Student: An arginine projects from a helix in the middle of this site, on a putative toxin-antitoxin system toxin component of the bacterial PIN family. The binder is an antibody Fv, numbered sequentially along each chain.

Target: MAKIVIDANVLISAAYGGVPLDAVSRAFSTGEVFLSPSVIEEIDATIRRLSSKIGEEKTGYLLTLWKRFQSHCTILLPREKAAICRDPKDDAYLHLCIAARADFLVTGDKDLLAVHPGSVAVLPVGLKIVTPRRFLELPRNR

Starting design: VH: EVQLLESGGGLVQPGGSLRLSCAASGFTVSSADMNWVRQAPGKGLEWVSSISNSGNSTYYADSVKGRFTISRDNSKNTLYLQMNSLRAEDTAVYYCAGEMIGKLHEVWGQGTTVTVSS VL: DIQMTQSPSSLSASVGDRVTITCRSSQRGYYVFNWYQQKPGKAPKLLIFVAIPLQSGVPSRFRGSGSETDFTLTISGLQPEDSATYYCQQEYLYTATFGGGTKVEIK

Predicted complex (target, then binder):
Amino acid sequence: MAKIVIDANVLISAAYGGVPLDAVSRAFSTGEVFLSPSVIEEIDATIRRLSSKIGEEKTGYLLTLWKRFQSHCTILLPREKAAICRDPKDDAYLHLCIAARADFLVTGDKDLLAVHPGSVAVLPVGLKIVTPRRFLELPRNR
Amino acid sequence: EVQLLESGGGLVQPGGSLRLSCAASGFTVSSADMNWVRQAPGKGLEWVSSISNSGNSTYYADSVKGRFTISRDNSKNTLYLQMNSLRAEDTAVYYCAGEMIGKLHEVWGQGTTVTVSS
Amino acid sequence: DIQMTQSPSSLSASVGDRVTITCRSSQRGYYVFNWYQQKPGKAPKLLIFVAIPLQSGVPSRFRGSGSETDFTLTISGLQPEDSATYYCQQEYLYTATFGGGTKVEIK
Repeated sequence: MAKIVIDANVLISAAYGGVPLDAVSRAFSTGEVFLSPSVIEEIDATIRRLSSKIGEEKTGYLLTLWKRFQSHCTILLPREKAAICRDPKDDAYLHLCIAARADFLVTGDKDLLAVHPGSVAVLPVGLKIVTPRRFLELPRNR
Repeated sequence: EVQLLESGGGLVQPGGSLRLSCAASGFTVSSADMNWVRQAPGKGLEWVSSISNSGNSTYYADSVKGRFTISRDNSKNTLYLQMNSLRAEDTAVYYCAGEMIGKLHEVWGQGTTVTVSS
Repeated sequence: DIQMTQSPSSLSASVGDRVTITCRSSQRGYYVFNWYQQKPGKAPKLLIFVAIPLQSGVPSRFRGSGSETDFTLTISGLQPEDSATYYCQQEYLYTATFGGGTKVEIK
């Protein structure tokens, strides 16, 4: 089974359907999805910032989905704290990838997509940092 | 090992009261959203009440609102359901359930039986 | 006041059969849908959340699908251990509504 990390914006976008939902659905059906306390904190903060903009009904749905998502992920506490990206919040995803020995990081963030795993010695061998669409174009593996 | 164990069920007359307890082990009740779900004999599942992991927000089904009170005691790691003004239609097996972080997804107790009969 | 209409209320099928259970919500809205299995004398067990199948602990013969108000559970290649009652559930924040249940019996 593939080991998968998904960034906050992909998870939140999945609440609105489309390619992000398809990617999240494939991740749970074909692999193991991971979280860390730092990533959970980032997602919580992002939902709070959105609540005034998207209204009560959609916020409640997003929180309901997020609750269920957390209960189906494996929680890890990364030991690696190396600075890799310009933005420290992006490093939290890479630290989680190290702890999980992840095969995929699914993200739309250009700073994360620009990281070449082969050039960063601490990252897992074979880690692919891909968009939701690119993730869906890859062959299904079990 | 993660477990939930309900107790406090029994036979009670209409208009009476009971307090159900749900003891948690292997996790803390304040780290989970906790629920009561009931099942009348030969019938389906009915959600009764919920309490959030933080902030002590409580929620009730219309059929029990005003009569039942969900609460928890973190020092005893126990969830409660205070049931007042009991009616015959409250007769059921009462389950407690928690939505857990991680791969457990959710945990259910084995249930405790409440019978409301004159 | 959300109602969940689940059908059929019961069915009887043979090992190896494909069975489909349907659930319809009375309200359009942003709700999370789940499927539960309950065997006699046991507490319910979550099978499928958010129409996304659980990867581990749930056999691949169970599949959920649907959107908005209409949801299905399909069991392909029915097995003797699948004899149970199945419930759909709709949730929003901390509240939930269950369907009436579908009892599946094996011939």

What surrounds that arginine?

Tutor: Target Arg68 forms salt bridges with heavy Glu99, heavy Glu106 and light Glu91, and a hydrogen bond with light Tyr36. Every structure and outcome here reflects a computed prediction, not a laboratory measurement.

Student: What happens with heavy valine 29 to isoleucine in CDR-H1, plus light proline 53 to serine in CDR-L2?

Tutor: The mutant is a better predicted binder and becomes the working design. Light Pro53 only grazes target Ser29, whereas serine, with its polar groups, hydrogen-bonds to target Ser25. Heavy 29 has no stable contact either way, although CDR-H3 gains a backbone hydrogen bond to target Cys73 amid other shifts. Neither substitution can take sole credit.

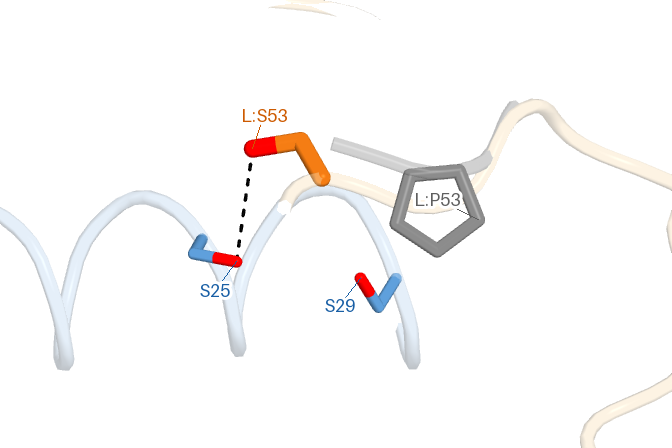
Light proline 53 to serine near target Ser25 and Ser29, with the old side chain gray, the new orange and the target blue. Only one of the repeated predictions is pictured each time, with dashes for its possible hydrogen bonds; some don't hold up in repeat predictions, and the text doesn't count them.

Student: And heavy glutamate 99 to leucine, in CDR-H3?

Tutor: It is predicted to strengthen binding and is kept. Salt bridges to target Lys67 and Arg68 and a hydrogen bond to target Ser71 give way to packing against Lys67 and Ser71. Since other carboxylates already serve both positive residues, this one may cost more to bury than it returns.

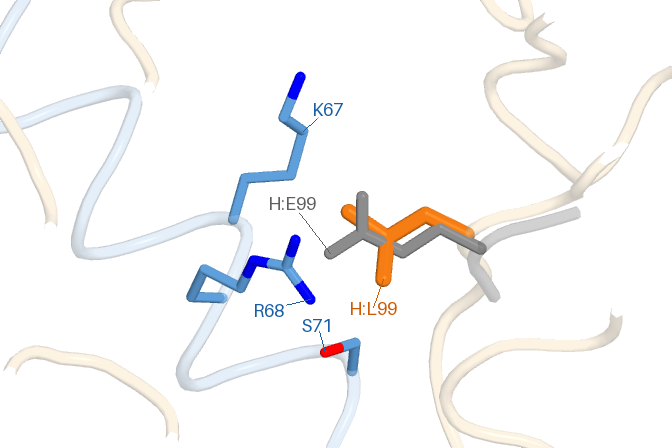
Heavy glutamate 99 to leucine, with target Lys67, Arg68 and Ser71.

Student: What about heavy aspartate 33 to glutamate, in CDR-H1?

Tutor: It scores about level with the working design, so aspartate stays. Both acids pair with target Lys67, and the longer one's added packing there brings no evident benefit.

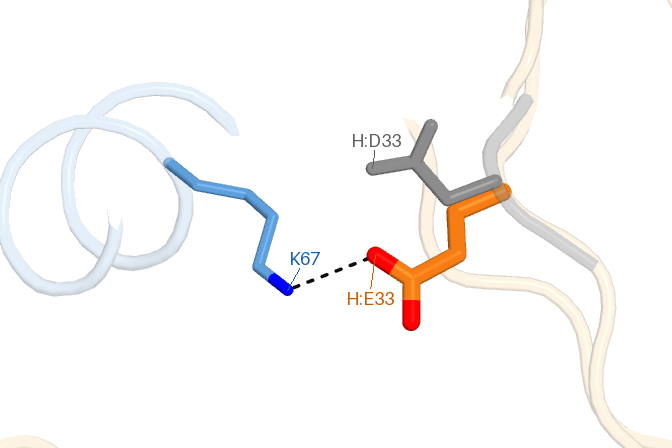
Heavy aspartate 33 to glutamate, beside target Lys67.

Student: And heavy aspartate 33 to proline?

Tutor: That is a far poorer predicted binder and is dropped. No reliable pose emerges, so the cause is uncertain, but proline cannot form the salt bridge to target Lys67 and may distort the loop.

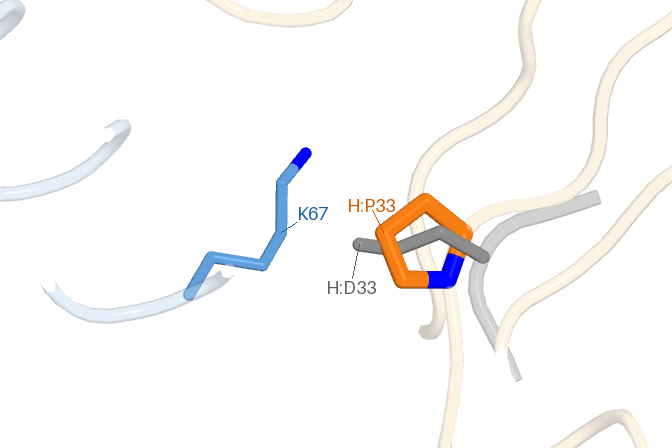
Heavy aspartate 33 to proline, laid onto the earlier design's pose beside target Lys67.

Student: How does light valine 50 to tryptophan fare, in CDR-L2?

Tutor: Predicted binding is essentially unchanged, and valine remains. Valine rests against target Leu65 and Phe69, while the indole also reaches target Leu11, Ala14, Leu21, Val24 and Arg68. However, light Tyr36 loses its hydrogen bond to that arginine, so gains and losses may cancel.

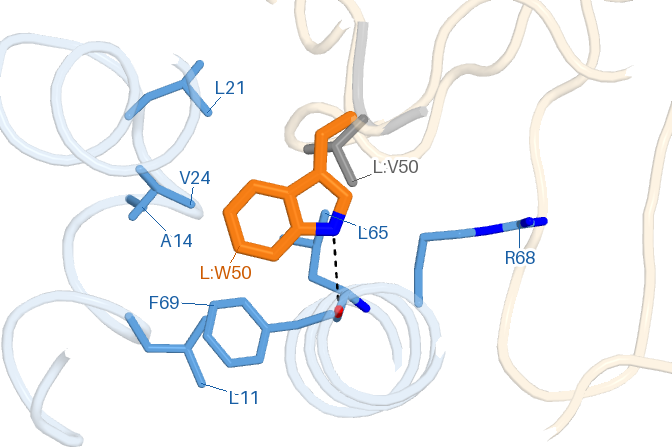
Light valine 50 to tryptophan, among target Leu11, Ala14, Leu21, Val24, Leu65, Arg68 and Phe69.

Student: What of light tyrosine 31 to glycine in CDR-L1, with light leucine 93 to tyrosine in CDR-L3?

Tutor: The pair underperforms in silico and is set aside. Local contacts don't explain it: light 31 still skims target Tyr61, and light 93 keeps its packing on target Gly60 and Leu63 and its backbone hydrogen bonds. Elsewhere, contacts around target Arg68 rearrange and its bond to light Tyr36 disappears, but neither substitution can be singled out.

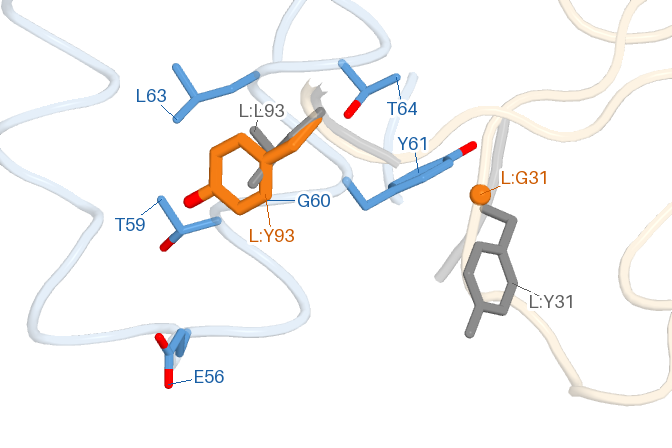
Light leucine 93 to tyrosine and tyrosine 31 to glycine, with target Glu56, Thr59, Gly60, Tyr61, Leu63 and Thr64.

Student: And light isoleucine 52 to alanine, in CDR-L2?

Tutor: This mutant scores above the working design and replaces it. Isoleucine presses against target Leu21 and Ser25, while alanine merely brushes target Ser25 and Ser29, and light Val50 gains packing on target Arg68. Less bulk may let the loop settle more comfortably.

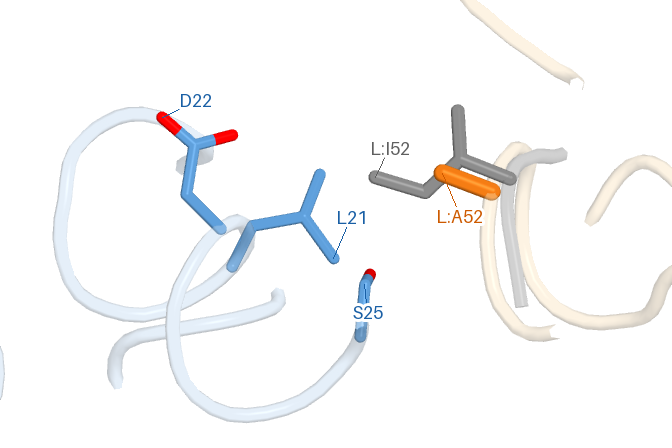
Light isoleucine 52 to alanine, near target Leu21, Asp22 and Ser25.

Student: What comes of heavy glycine 102 to glutamine in CDR-H3, together with light tyrosine 31 to leucine?

Tutor: They are predicted to weaken binding greatly, and neither is kept. In the working design, the glycine lies lightly along target Gln70 to Cys73 and Ile75, and the tyrosine grazes target Tyr61. The mutant cannot be placed with confidence, so there are no new contacts to show which substitution matters.

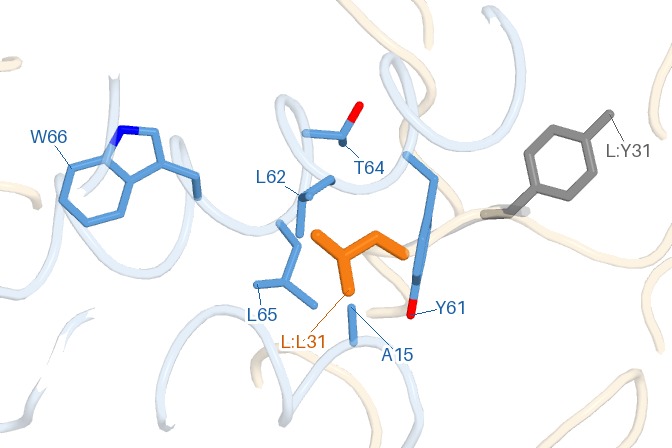
Light tyrosine 31 to leucine, laid onto the earlier design's pose near target Ala15, Tyr61, Leu62, Thr64, Leu65 and Trp66.

Student: How about heavy isoleucine 101 to tyrosine in CDR-H3, with light leucine 93 to arginine?

Tutor: The prediction hardly moves, so the working design stands. Heavy 101 trades packing on target Gln70 and Ile75 for target Lys67. Light 93 loses target Leu63 but retains its backbone hydrogen bonds to target Thr64 and Lys67, which may explain the tolerance, since those bonds need no particular side chain.

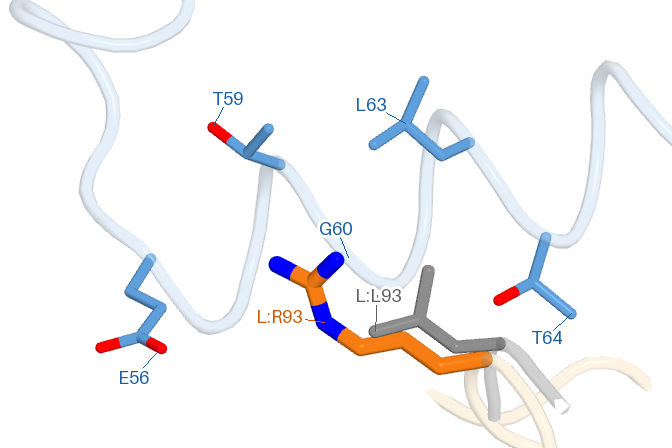
Light leucine 93 to arginine, with target Glu56, Thr59, Gly60, Leu63 and Thr64.

Student: And light leucine 54 to tyrosine, in CDR-L2?

Tutor: It scores below the working design, so leucine stays. Tyrosine still lies against target Ser29 and reaches target Arg142, but the backbone hydrogen bond to Ser29 is gone. Accommodating the ring may pull the backbone out of position.

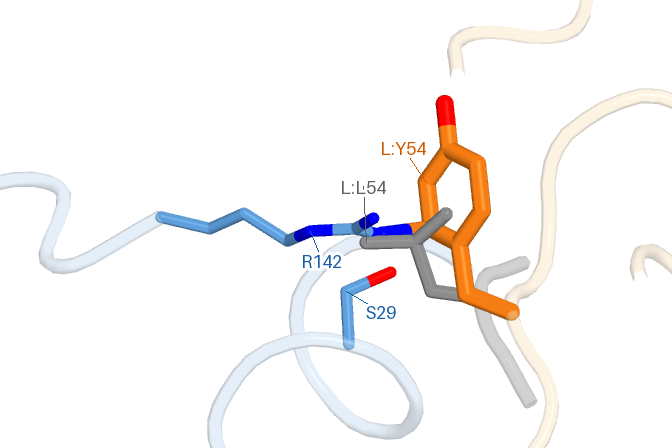
Light leucine 54 to tyrosine, with target Ser29 and Arg142.

Student: What does light tyrosine 92 to isoleucine do, in CDR-L3?

Tutor: It gives a poorer predicted binder and is discarded. Tyrosine covers target Glu57, Gly60 and Tyr61 and hydrogen-bonds to the backbone of target Glu56 and Glu57. Isoleucine makes only glancing contact. A helical glycine leaves a flat patch that probably suits a ring, and isoleucine also lacks the hydroxyl.

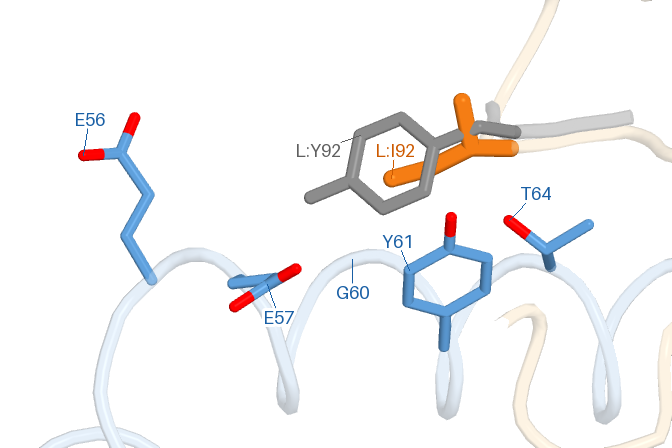
Light tyrosine 92 to isoleucine, with target Glu56, Glu57, Gly60, Tyr61 and Thr64.

Student: And light alanine 52 to glycine?

Tutor: The two perform alike in silico, and alanine is retained. Both scarcely reach target Ser25 and Ser29, suggesting that being small matters more here than the methyl group does.

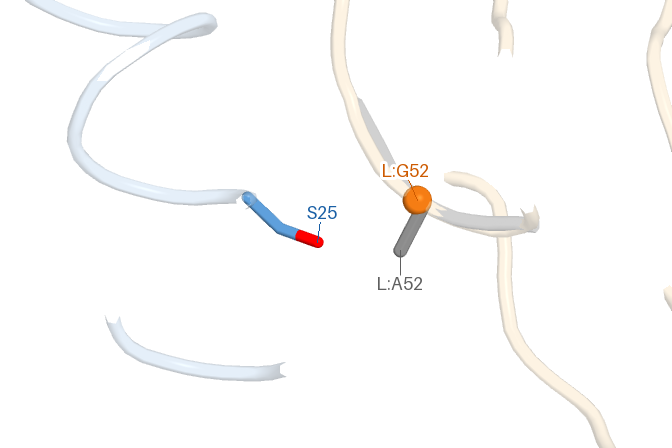
Light alanine 52 to glycine, beside target Ser25.

Student: What about heavy leucine 104 to tryptophan, in CDR-H3?

Tutor: It makes no clear difference to predicted binding and is not adopted. Neither residue holds a lasting contact with the target, so the larger surface presumably goes unused.

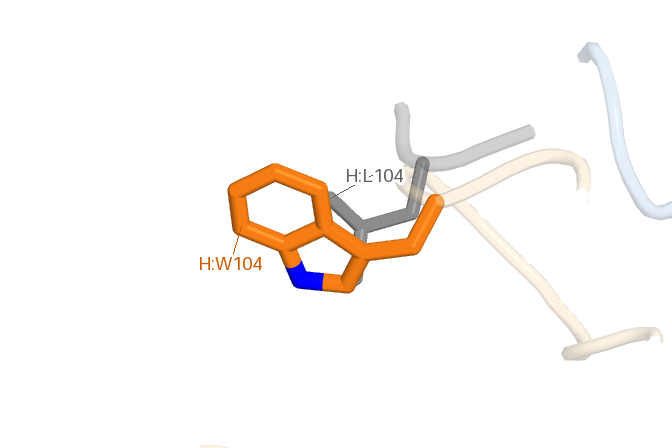
Heavy leucine 104 to tryptophan, with no target residue close enough to draw.

Student: And heavy leucine 99 to threonine, with heavy glycine 102 to lysine?

Tutor: That mutant scores about the same, leaving the working design in place. Heavy Leu99 by now packs against target Arg68 and Ser71, whereas threonine has no steady partner. Heavy Lys102 only brushes target Ser71, and heavy Ile101 loses target Gln70. Unless the substitutions offset each other, the earlier gain at heavy 99 may owe more to removing glutamate than to adding leucine, and heavy 102 need not be glycine.

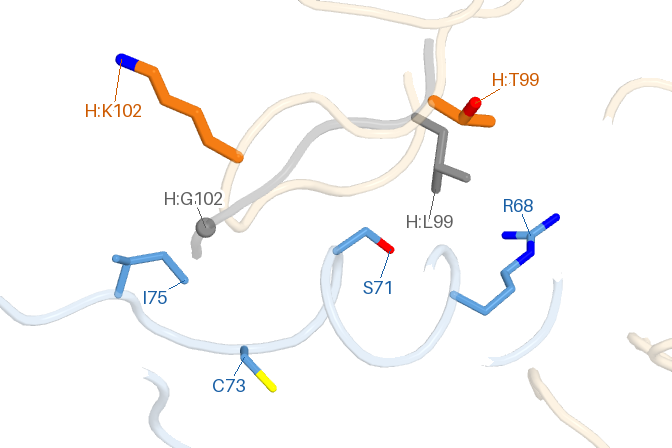
Heavy glycine 102 to lysine and leucine 99 to threonine, with target Arg68, Ser71, Cys73 and Ile75.

Student: Which design comes out best overall?

Tutor: The one carrying heavy Ile29 and Leu99 with light Ser53 and Ala52. It is a far better predicted binder than the start, with a confidently modelled interface.

Final design: VH: EVQLLESGGGLVQPGGSLRLSCAASGFTISSADMNWVRQAPGKGLEWVSSISNSGNSTYYADSVKGRFTISRDNSKNTLYLQMNSLRAEDTAVYYCAGLMIGKLHEVWGQGTTVTVSS VL: DIQMTQSPSSLSASVGDRVTITCRSSQRGYYVFNWYQQKPGKAPKLLIFVAASLQSGVPSRFRGSGSETDFTLTISGLQPEDSATYYCQQEYLYTATFGGGTKVEIK

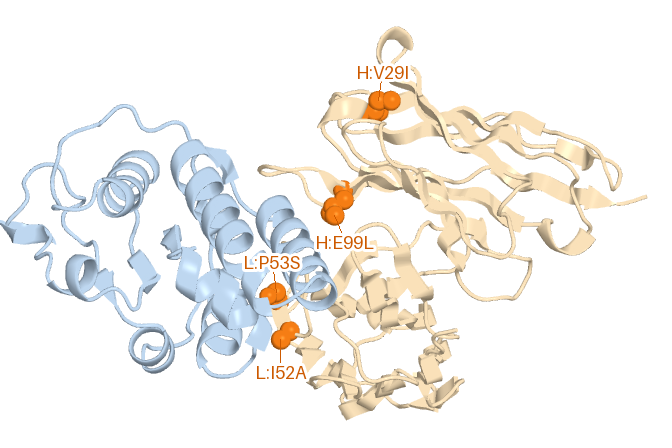
The whole final complex, with the target pale blue, the binder pale orange and side chains that differ from the start as orange spheres.

Student: So what does this target want from a binder?

Tutor: The predictions favor acids at heavy 106 and light 91 beside target Arg68, supported by light Tyr36 and Phe49, though no substitution tests those positions. They also favor an acid at heavy 33 for target Lys67, tyrosine at light 92 over target Gly60, a hydrophobic residue at light 50, and backbone hydrogen bonds from light 54 and 93.

Around that core, they prefer an uncharged heavy 99, a small light 52 and possibly serine at light 53. They disfavor proline at heavy 33, tyrosine at light 54 and isoleucine at light 92. Replacing light Tyr31 deserves caution, although it is never changed alone. Extra bulk at light 50 or heavy 104 brings no predicted gain.